Student: The target is a DUF2384 domain-containing protein from Aeromonas.

Target sequence: MPCDPLGAHQWIVAGVAPDIVYRLAELMKTDVGTVCQWADIGQSTLARKLRIAAPLSISQGARVYGVAQALDAALVFHRNDTVKTLSWLNRTAWGLGGVAPAKLLATPMGVQAVVDLVGRIRHGVCL

Starting binder: MSPLDKDMLVFAAESGRAARAVEILRAKGFSSSEIARFARENLSAEEAREVRRALRELEDDSDHD

A model of the two together, with the target as the first chain:
């Protein structure tokens, strides 16, 4: 999965394979339903696209990309401890206006807010 | 304590970095009692214990110097 904006754009418009949602669930040691909630993708829609080997829509692929960005930042933040990462994602944050990071992952602006918060905290504590 | 200060302390307590966060907050002028109260009220019991331990260690290091 590309990290640069142009590579990410190309990867999304080429059609994201729906199995990425399952791989993200495995990465986080959580269920597919949770990843679907983060990305605002219906589980029945995902299952159908997997069965017929159809790609995610551009909008669905973009949301999954944003989820992956936020998960990567949060995992690095917690030294790849999935239990602590999931706990943090579900805890309300004062820097997010009292909203849990997991509730912000279906929009690029929400993803940016989560990644920015992680970056600011890391700068102060880890550096 | 600003929103960022609060989120920083939560992260630090969860990730074994409470000592660094406490140093930062004390350097900003927050008292040990303010930090301890926040932790007691807003963190899990385990996280709050990590913060209290960090506060004691910071004080002990100062007393030793």
């Amino acid at each position: 999965m590309p990290c640069d904006p142009l590579g990410a754009h190309q990867w999304i418009v080429a059609g994201v394979a729906p199995d990425i949602v399952y791989r993200l669930a495995e990465l986080m040691k959580t269920d597919v339903g949770t990843v679907c909630q983060w990305a605002d993708i219906g589980q029945s829609t995902l299952a159908r696209k997997l069965r017929i080997a159809a790609p995610l829509s551009i909008s669905q692929g973009a949301r999954v990309y944003g989820v992956a960005q936020a998960l990567d930042a949060a995992l690095v933040f917690h030294r790849n401890d999935t239990v602590k990462t999931l706990s943090w994602l579900n805890r309300t944050a004062w820097g997010l206006g009292g909203v849990a990071p997991a509730k912000l992952l279906a929009t690029p602006m929400g993803v940016q807010a989560v990644v920015d918060l992680v970056g600011r905290i890391r700068h102060g504590v880890c550096l | 304590m600003s929103p960022l200060d609060k989120d920083m302390l939560v992260f630090a307590a969860e990730s074994g970095r409470a000592a660094r966060a406490v140093e930062i907050l004390r350097a900003k002028g927050f008292s040990s009692s303010e930090i301890a109260r926040f932790a007691r009220e807003n963190l899990s019991a385990e996280e709050a214990r990590e913060v209290r331990r960090a506060l004691r260690e910071l004080e002990d290091d100062s007393d030793h110097d």

Tutor: Every structure and outcome we discuss comes from computation, not from an experiment.

Student: The first candidate is V10A/F11E/L43K. In the binder, Val10 rests on target Arg91 and Trp94, Phe11 contacts target Phe77, Ile121, Val125 and Cys126, and Leu43 grazes Arg91. Is it predicted to bind more strongly?

Tutor: No, far more weakly, and no reliable pose emerges. Putting a charge against that hydrophobic patch is a likely cost, though the other substitutions may contribute.

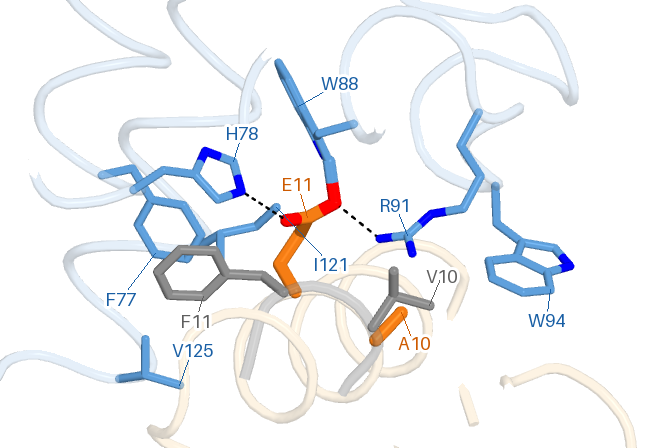
F11E and V10A near target Phe77, Trp94 and Ile121, with old side chains gray, new ones orange and target residues blue. Only one of the repeated predictions is pictured each time, with dashes for its possible hydrogen bonds; some don't hold up in repeat predictions, and the text doesn't count them.

Student: Binder Glu14 hydrogen-bonds to target His78, bonds through its backbone to Lys84 and forms a salt bridge with Arg91. Ile24 brushes target Gly124 and Val125, and Asp60 has no stable contact. Is E14G/I24V/D60A expected to increase affinity?

Tutor: No, little change is expected, so the baseline stays. Gly14 keeps only the backbone bond, suggesting that the glutamate side chain is dispensable.

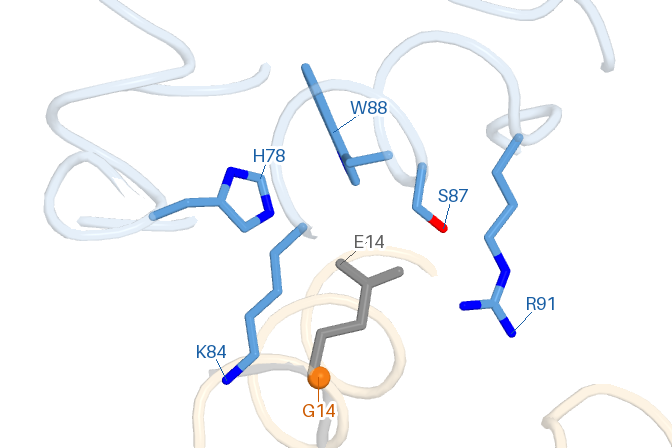
E14G beside target His78, Lys84 and Arg91.

Student: Assume K6L/F11M/D65Q were introduced. Binder Lys6 lies on target Trp94, Phe11 sits on the hydrophobic patch, and Asp65 makes no lasting contact. Is binding predicted to drop?

Tutor: No, it's predicted to rise, and this becomes the baseline. Leu6 stays on Trp94. Met11 keeps target Phe77 and Ile121 and trades Val125 and Cys126 for Trp88, while binder Arg17 and Arg20 gain hydrogen bonds to the backbones of target Phe77 and Gly124, respectively. Flexible methionine may let the binder settle better, but its effect isn't isolated.

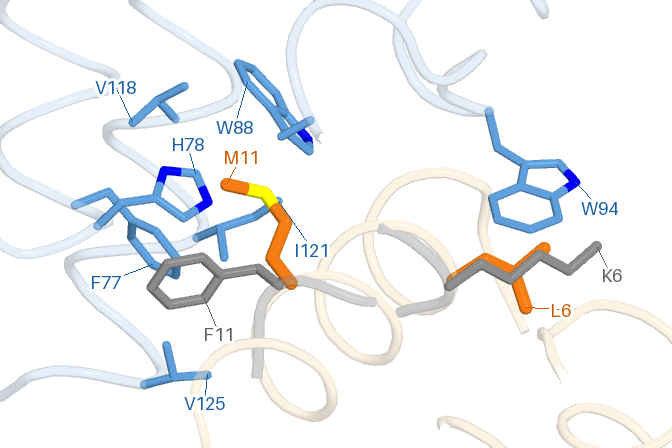
F11M and K6L among target Phe77, Trp88, Trp94 and Ile121.

Student: Binder Asp7 touches target Ala93, Trp94 and Leu117 and hydrogen-bonds to the backbone of Trp94 and Gly95. Val10 meets target Arg91 and Trp94, and Glu14 bonds to His78 and Lys84. Is predicted binding preserved, improved or reduced following D7E/V10S/E14K?

Tutor: Greatly reduced, with no dependable pose. Glutamate may be too long for aspartate's backbone bonds, serine offers less nonpolar surface, and lysine could be repelled by target Lys84 and Arg91.

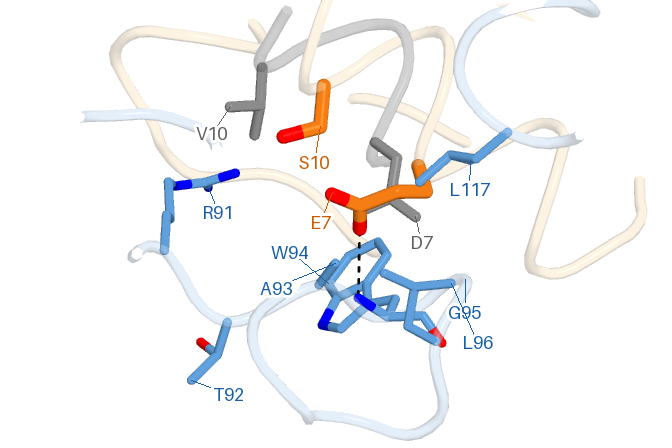
D7E and V10S near target Arg91, Trp94 and Gly95.

Student: D7R/M11R/E14V replaces binder Asp7 and Glu14 again, along with Met11, which nestles against target Phe77, Trp88 and Ile121. Does modelled binding improve on the baseline?

Tutor: No, it declines sharply, and the binder cannot be placed with confidence. Arginine can't accept hydrogen bonds as Asp7 does, and at position 11 it probably brings charge into nonpolar surroundings.

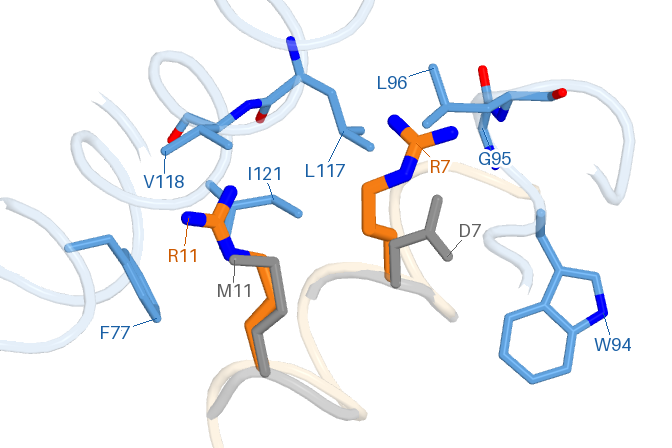
D7R and M11R, overlaid on the baseline's pose, near target Phe77, Trp94 and Ile121.

Student: Binder Met8 covers target Ile121 and Val125, Asn42 touches Trp94, and Glu47 pairs with Arg91. Is the M8Q/N42K/E47W variant predicted to bind more strongly?

Tutor: No, more weakly. Gln8 and Lys42 keep their neighbors, but Trp47 loses the salt bridge, and the Glu14 bond to target His78 and Arg17 bond to target Phe77 disappear. The lost charge pair and a polar amide on hydrophobic surface are both plausible causes.

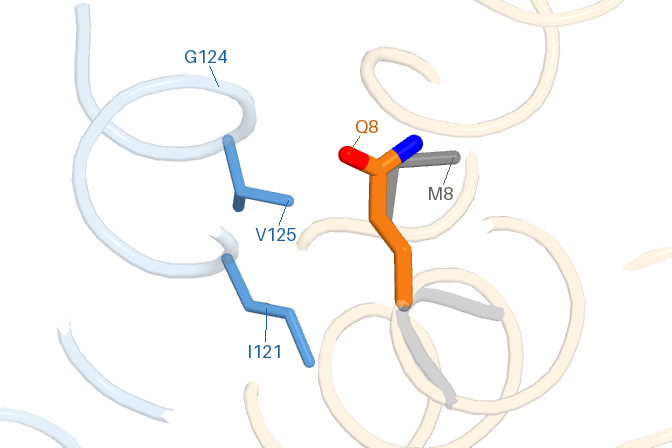
M8Q against target Ile121, Gly124 and Val125.

Student: Binder Phe30 and Ala45 have no persistent target contact, and Ser44 only skims target Arg91. Is F30I/S44T/A45P expected to increase affinity?

Tutor: Yes, an increase is expected, making this the new baseline. The new residues add no contacts, although binder Glu14 now leans on target Trp88. Proline at the start of the fourth helix might steady the fold, but the contacts don't really explain the gain.

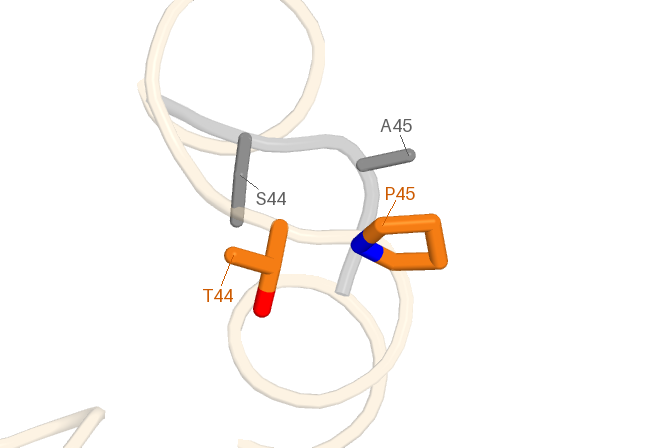
S44T and A45P, with no target residue near enough to draw.

Student: Assume M11E/E14T/R17H were introduced. Binder Met11 occupies the hydrophobic patch, and Glu14 meets target His78, Lys84 and Trp88. Arg17 bonds to the target's Phe77 backbone and lies along Val125 and Cys126, near positively charged Arg79. Is binding predicted to drop?

Tutor: Yes, steeply. Glu11 gains a hydrogen bond to His78 but leaves Trp88, Thr14 hardly reaches the target, and His17 has no stable contact. The new bond probably cannot repay burying a carboxylate and losing arginine's reach.

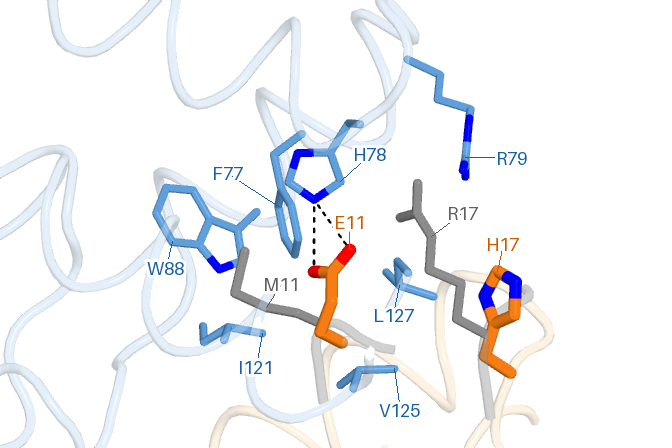
M11E and R17H near target Phe77, His78, Trp88 and Val125.

Student: Binder Ser33, Glu50 and Leu55 make no regular contact with the target. Is predicted binding preserved, improved or reduced following S33R/E50D/L55I?

Tutor: Preserved, and the baseline stands. The replacements also stay off the interface, which probably explains it.

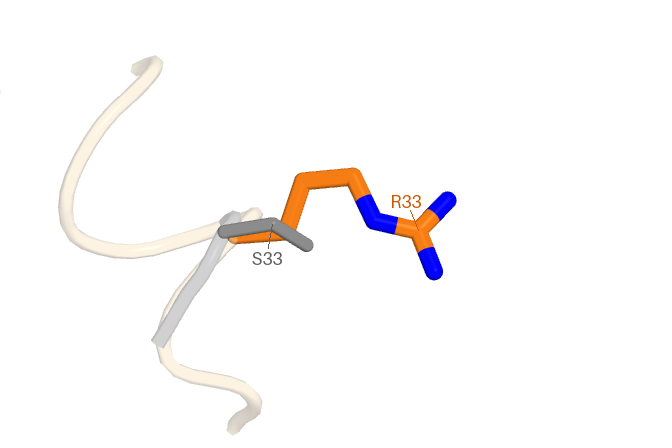
S33R, with no target residue close enough to show.

Student: A12S/E14L/A27S changes binder Ala12, which grazes target Val125, Glu14, with its bonds to His78 and Lys84, and Ala27, which has no steady partner. Does modelled binding improve?

Tutor: No, it is on a par, so nothing is carried forward. Leu14 gives up the hydrogen bonds but rests on target Lys84 and Trp88. Again, glutamate seems optional here.

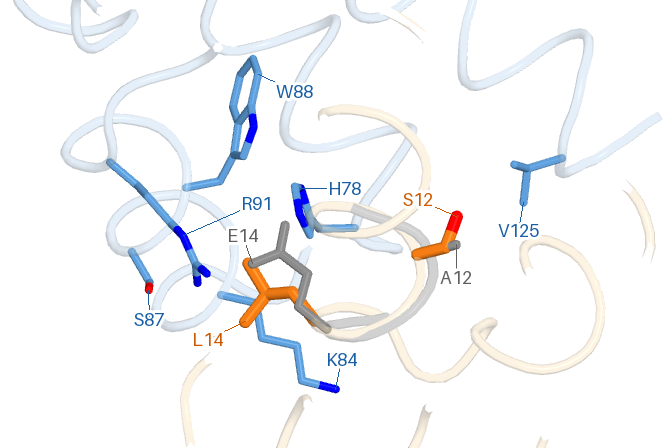
E14L and A12S near target Lys84, Trp88 and Val125.

Student: Binder Leu4 touches target Ile121, Met8 covers Ile121 and Val125, and Ile24 rests on Gly124. Is the L4K/M8Q/I24V variant predicted to bind more strongly?

Tutor: No, much more weakly. Lys4 shifts to target Arg120, a like charge, Gln8 keeps its neighbors, Val24 scarcely reaches Gly124, and binder Arg20 loses its backbone bond there. Since I24V was tolerated in an earlier candidate, the added polarity around Ile121 is the likelier problem.

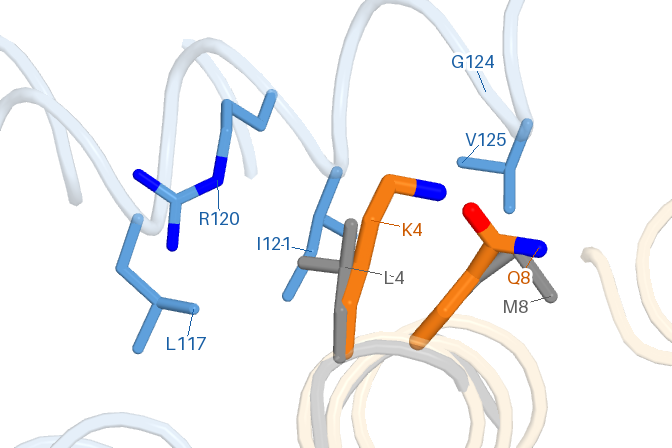
M8Q and L4K beside target Arg120, Ile121 and Val125.

Student: Binder Leu6 lies on target Trp94, Ser15 brushes Phe77, Arg79 and Lys84, and Arg17 spans Phe77, Val125 and Cys126. Is L6I/S15D/R17Q expected to increase affinity?

Tutor: No, a large decrease is expected, with no trustworthy pose. Glutamine may be too short to replace Arg17, but without a pose the contacts can't settle the cause.

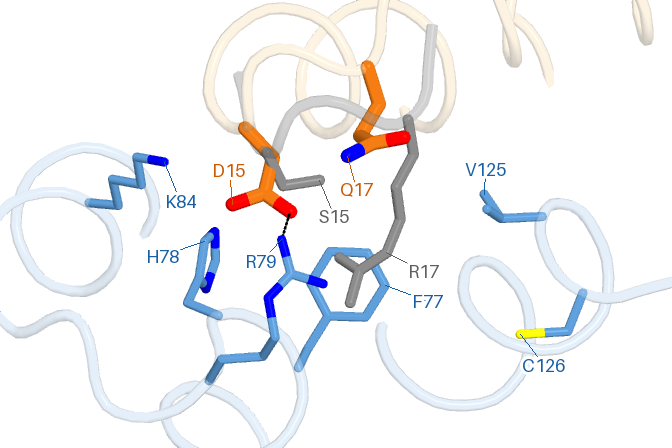
S15D and R17Q near target Phe77, Arg79 and Lys84.

Student: Assume S15I/R17H/F38M were introduced, changing binder Ser15 and Arg17 again, plus Phe38, which sits against target Trp94. Is binding predicted to drop?

Tutor: Yes, it's predicted to drop. Ile15 reaches target Phe77 and His78, and His17 bonds to Arg79 and the Val125 backbone instead of Phe77. However, both Met38 and binder Asn42 lose contact with Trp94. Uncovering that ring and replacing Arg17 may outweigh the additions.

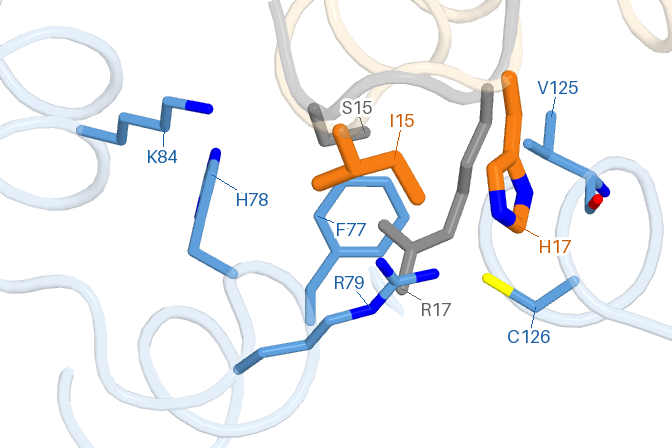
R17H and S15I among target Phe77, His78, Arg79 and Val125.

Student: Binder Leu6 touches target Trp94, Met8 touches Ile121 and Val125, and Glu14 meets His78, Lys84 and Trp88. Is predicted binding preserved, improved or reduced following L6K/M8L/E14G?

Tutor: Preserved, so the baseline holds. Lys6 and Leu8 keep those partners, while Gly14 just skims Lys84. Leucine's tolerance suggests that position 8 needs hydrophobic character rather than methionine specifically. Position 6 seems content with lysine's hydrocarbon stem.

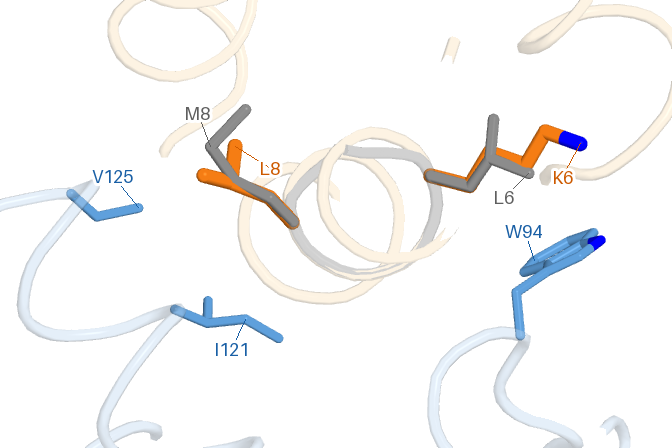
M8L and L6K against target Trp94, Ile121 and Val125.

Student: M11E/R17P/R20K replaces binder Met11 on the hydrophobic patch, Arg17 at target Phe77, and Arg20, which bonds to the target's Gly124 backbone and rests on Val125. Does modelled binding improve?

Tutor: No, it falls heavily, and no convincing pose is found. Charge at position 11 is again suspect, and proline cannot supply arginine's hydrogen bond and may distort the second helix.

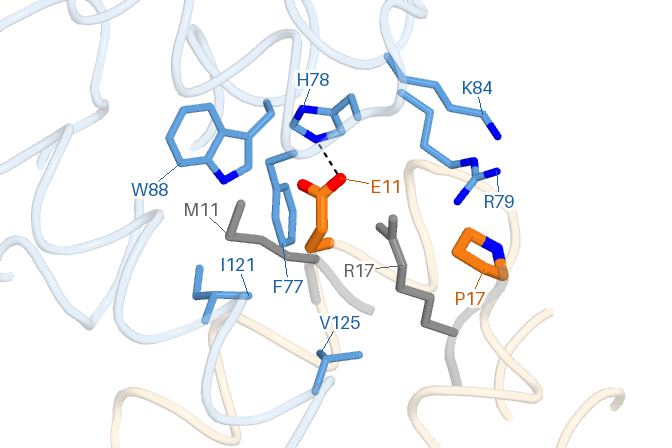
M11E and R17P near target Phe77, Trp88, Ile121 and Val125.

Student: Binder Glu14 contacts target His78, Lys84 and Trp88, Arg17 spans Phe77, Val125 and Cys126, and Leu43 grazes Arg91. Is the E14D/R17W/L43D variant predicted to bind more strongly?

Tutor: No, far more weakly, even though Asp43 forms a salt bridge with Arg91. Asp14 keeps only Lys84, and Trp17 covers Val125 and Cys126 without bonding to Phe77. Bulk alone seems a poor replacement for Arg17.

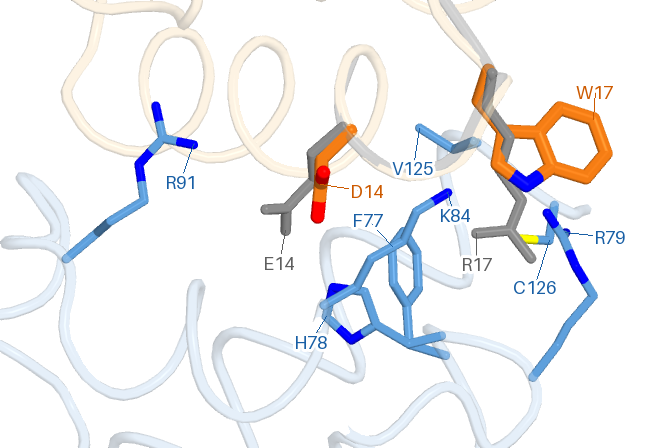
R17W and E14D near target Phe77, Lys84, Val125 and Cys126.

Student: Binder Met11 meets target Phe77, Trp88 and Ile121, Ser15 lightly touches Phe77, Arg79 and Lys84, and Arg20 holds Gly124 and Val125. Is M11L/S15M/R20N expected to increase affinity?

Tutor: No, a large decrease is expected. Leu11 keeps methionine's partners and Met15 reaches target His78 and Arg79, but Asn20 loses the Gly124 bond, and binder Arg17 lets go of Phe77 and Val125. Weakened anchoring by the second helix is a plausible reason, though leucine's branched shape could also matter.

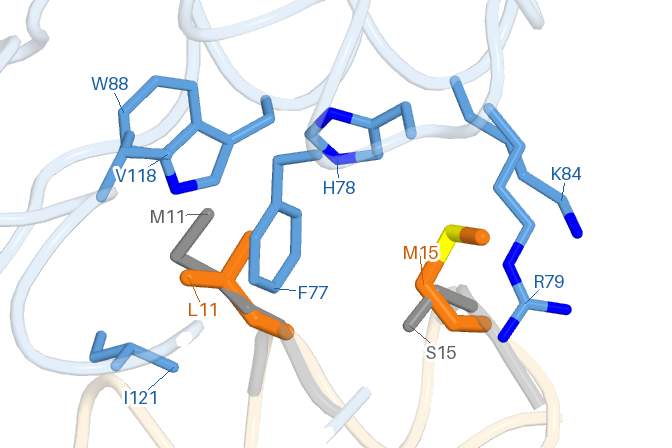
M11L and S15M among target Phe77, His78, Arg79 and Trp88.

Student: Assume E14A/R17G/L43M were introduced, replacing binder Glu14 by target His78 and Lys84, Arg17 by Phe77 and Val125, and Leu43 near Arg91. Is binding predicted to drop?

Tutor: Yes, greatly. Ala14 and Met43 only brush the target, Gly17 has no lasting contact, and binder Arg20 loses its Gly124 bond. Because position 14 tolerates even glycine, losing Arg17 is the likeliest cause.

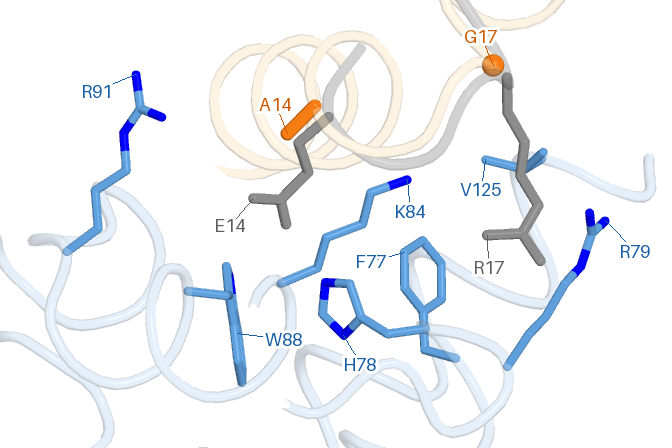
E14A and R17G near target His78, Lys84, Phe77 and Val125.

Student: Which design comes out best overall?

Tutor: The one combining K6L/F11M/D65Q with F30I/S44T/A45P. It has a confidently modelled interface and is predicted to bind far better than the start.

Final binder: MSPLDLDMLVMAAESGRAARAVEILRAKGISSSEIARFARENLTPEEAREVRRALRELEDDSDHQ

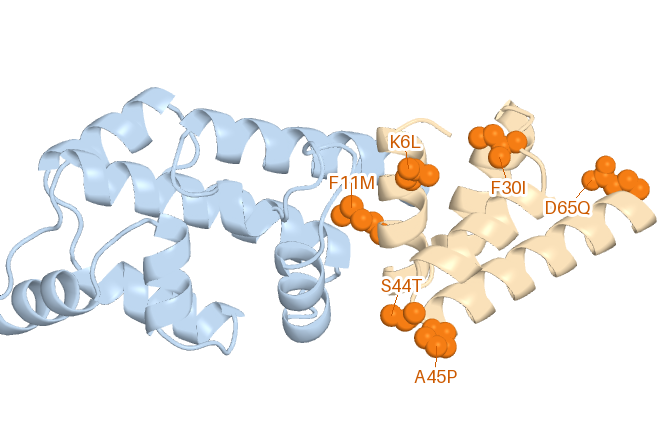
The whole final complex, with the target pale blue, the binder pale orange and side chains that differ from the start as orange spheres.

Student: So what does this target want from a binder?

Tutor: The predictions favor hydrophobic side chains on the binder's first helix: Met11 against target Phe77, Trp88 and Ile121, methionine or leucine at position 8, and Leu4 beside Ile121. They favor short Asp7 bonding to the target backbone at Trp94 and Gly95, Phe38 and Asn42 against Trp94, and Val10 and Glu47 at Arg91. On the second helix, they favor long Arg17 and Arg20 reaching the target backbone at Phe77 and Gly124. Binder positions 6 and 14 look more forgiving.

They argue against charge at position 11, polar residues at 4 and 8, and replacing Asp7 or either arginine. Since substitutions always come in groups, each of these preferences remains an inference.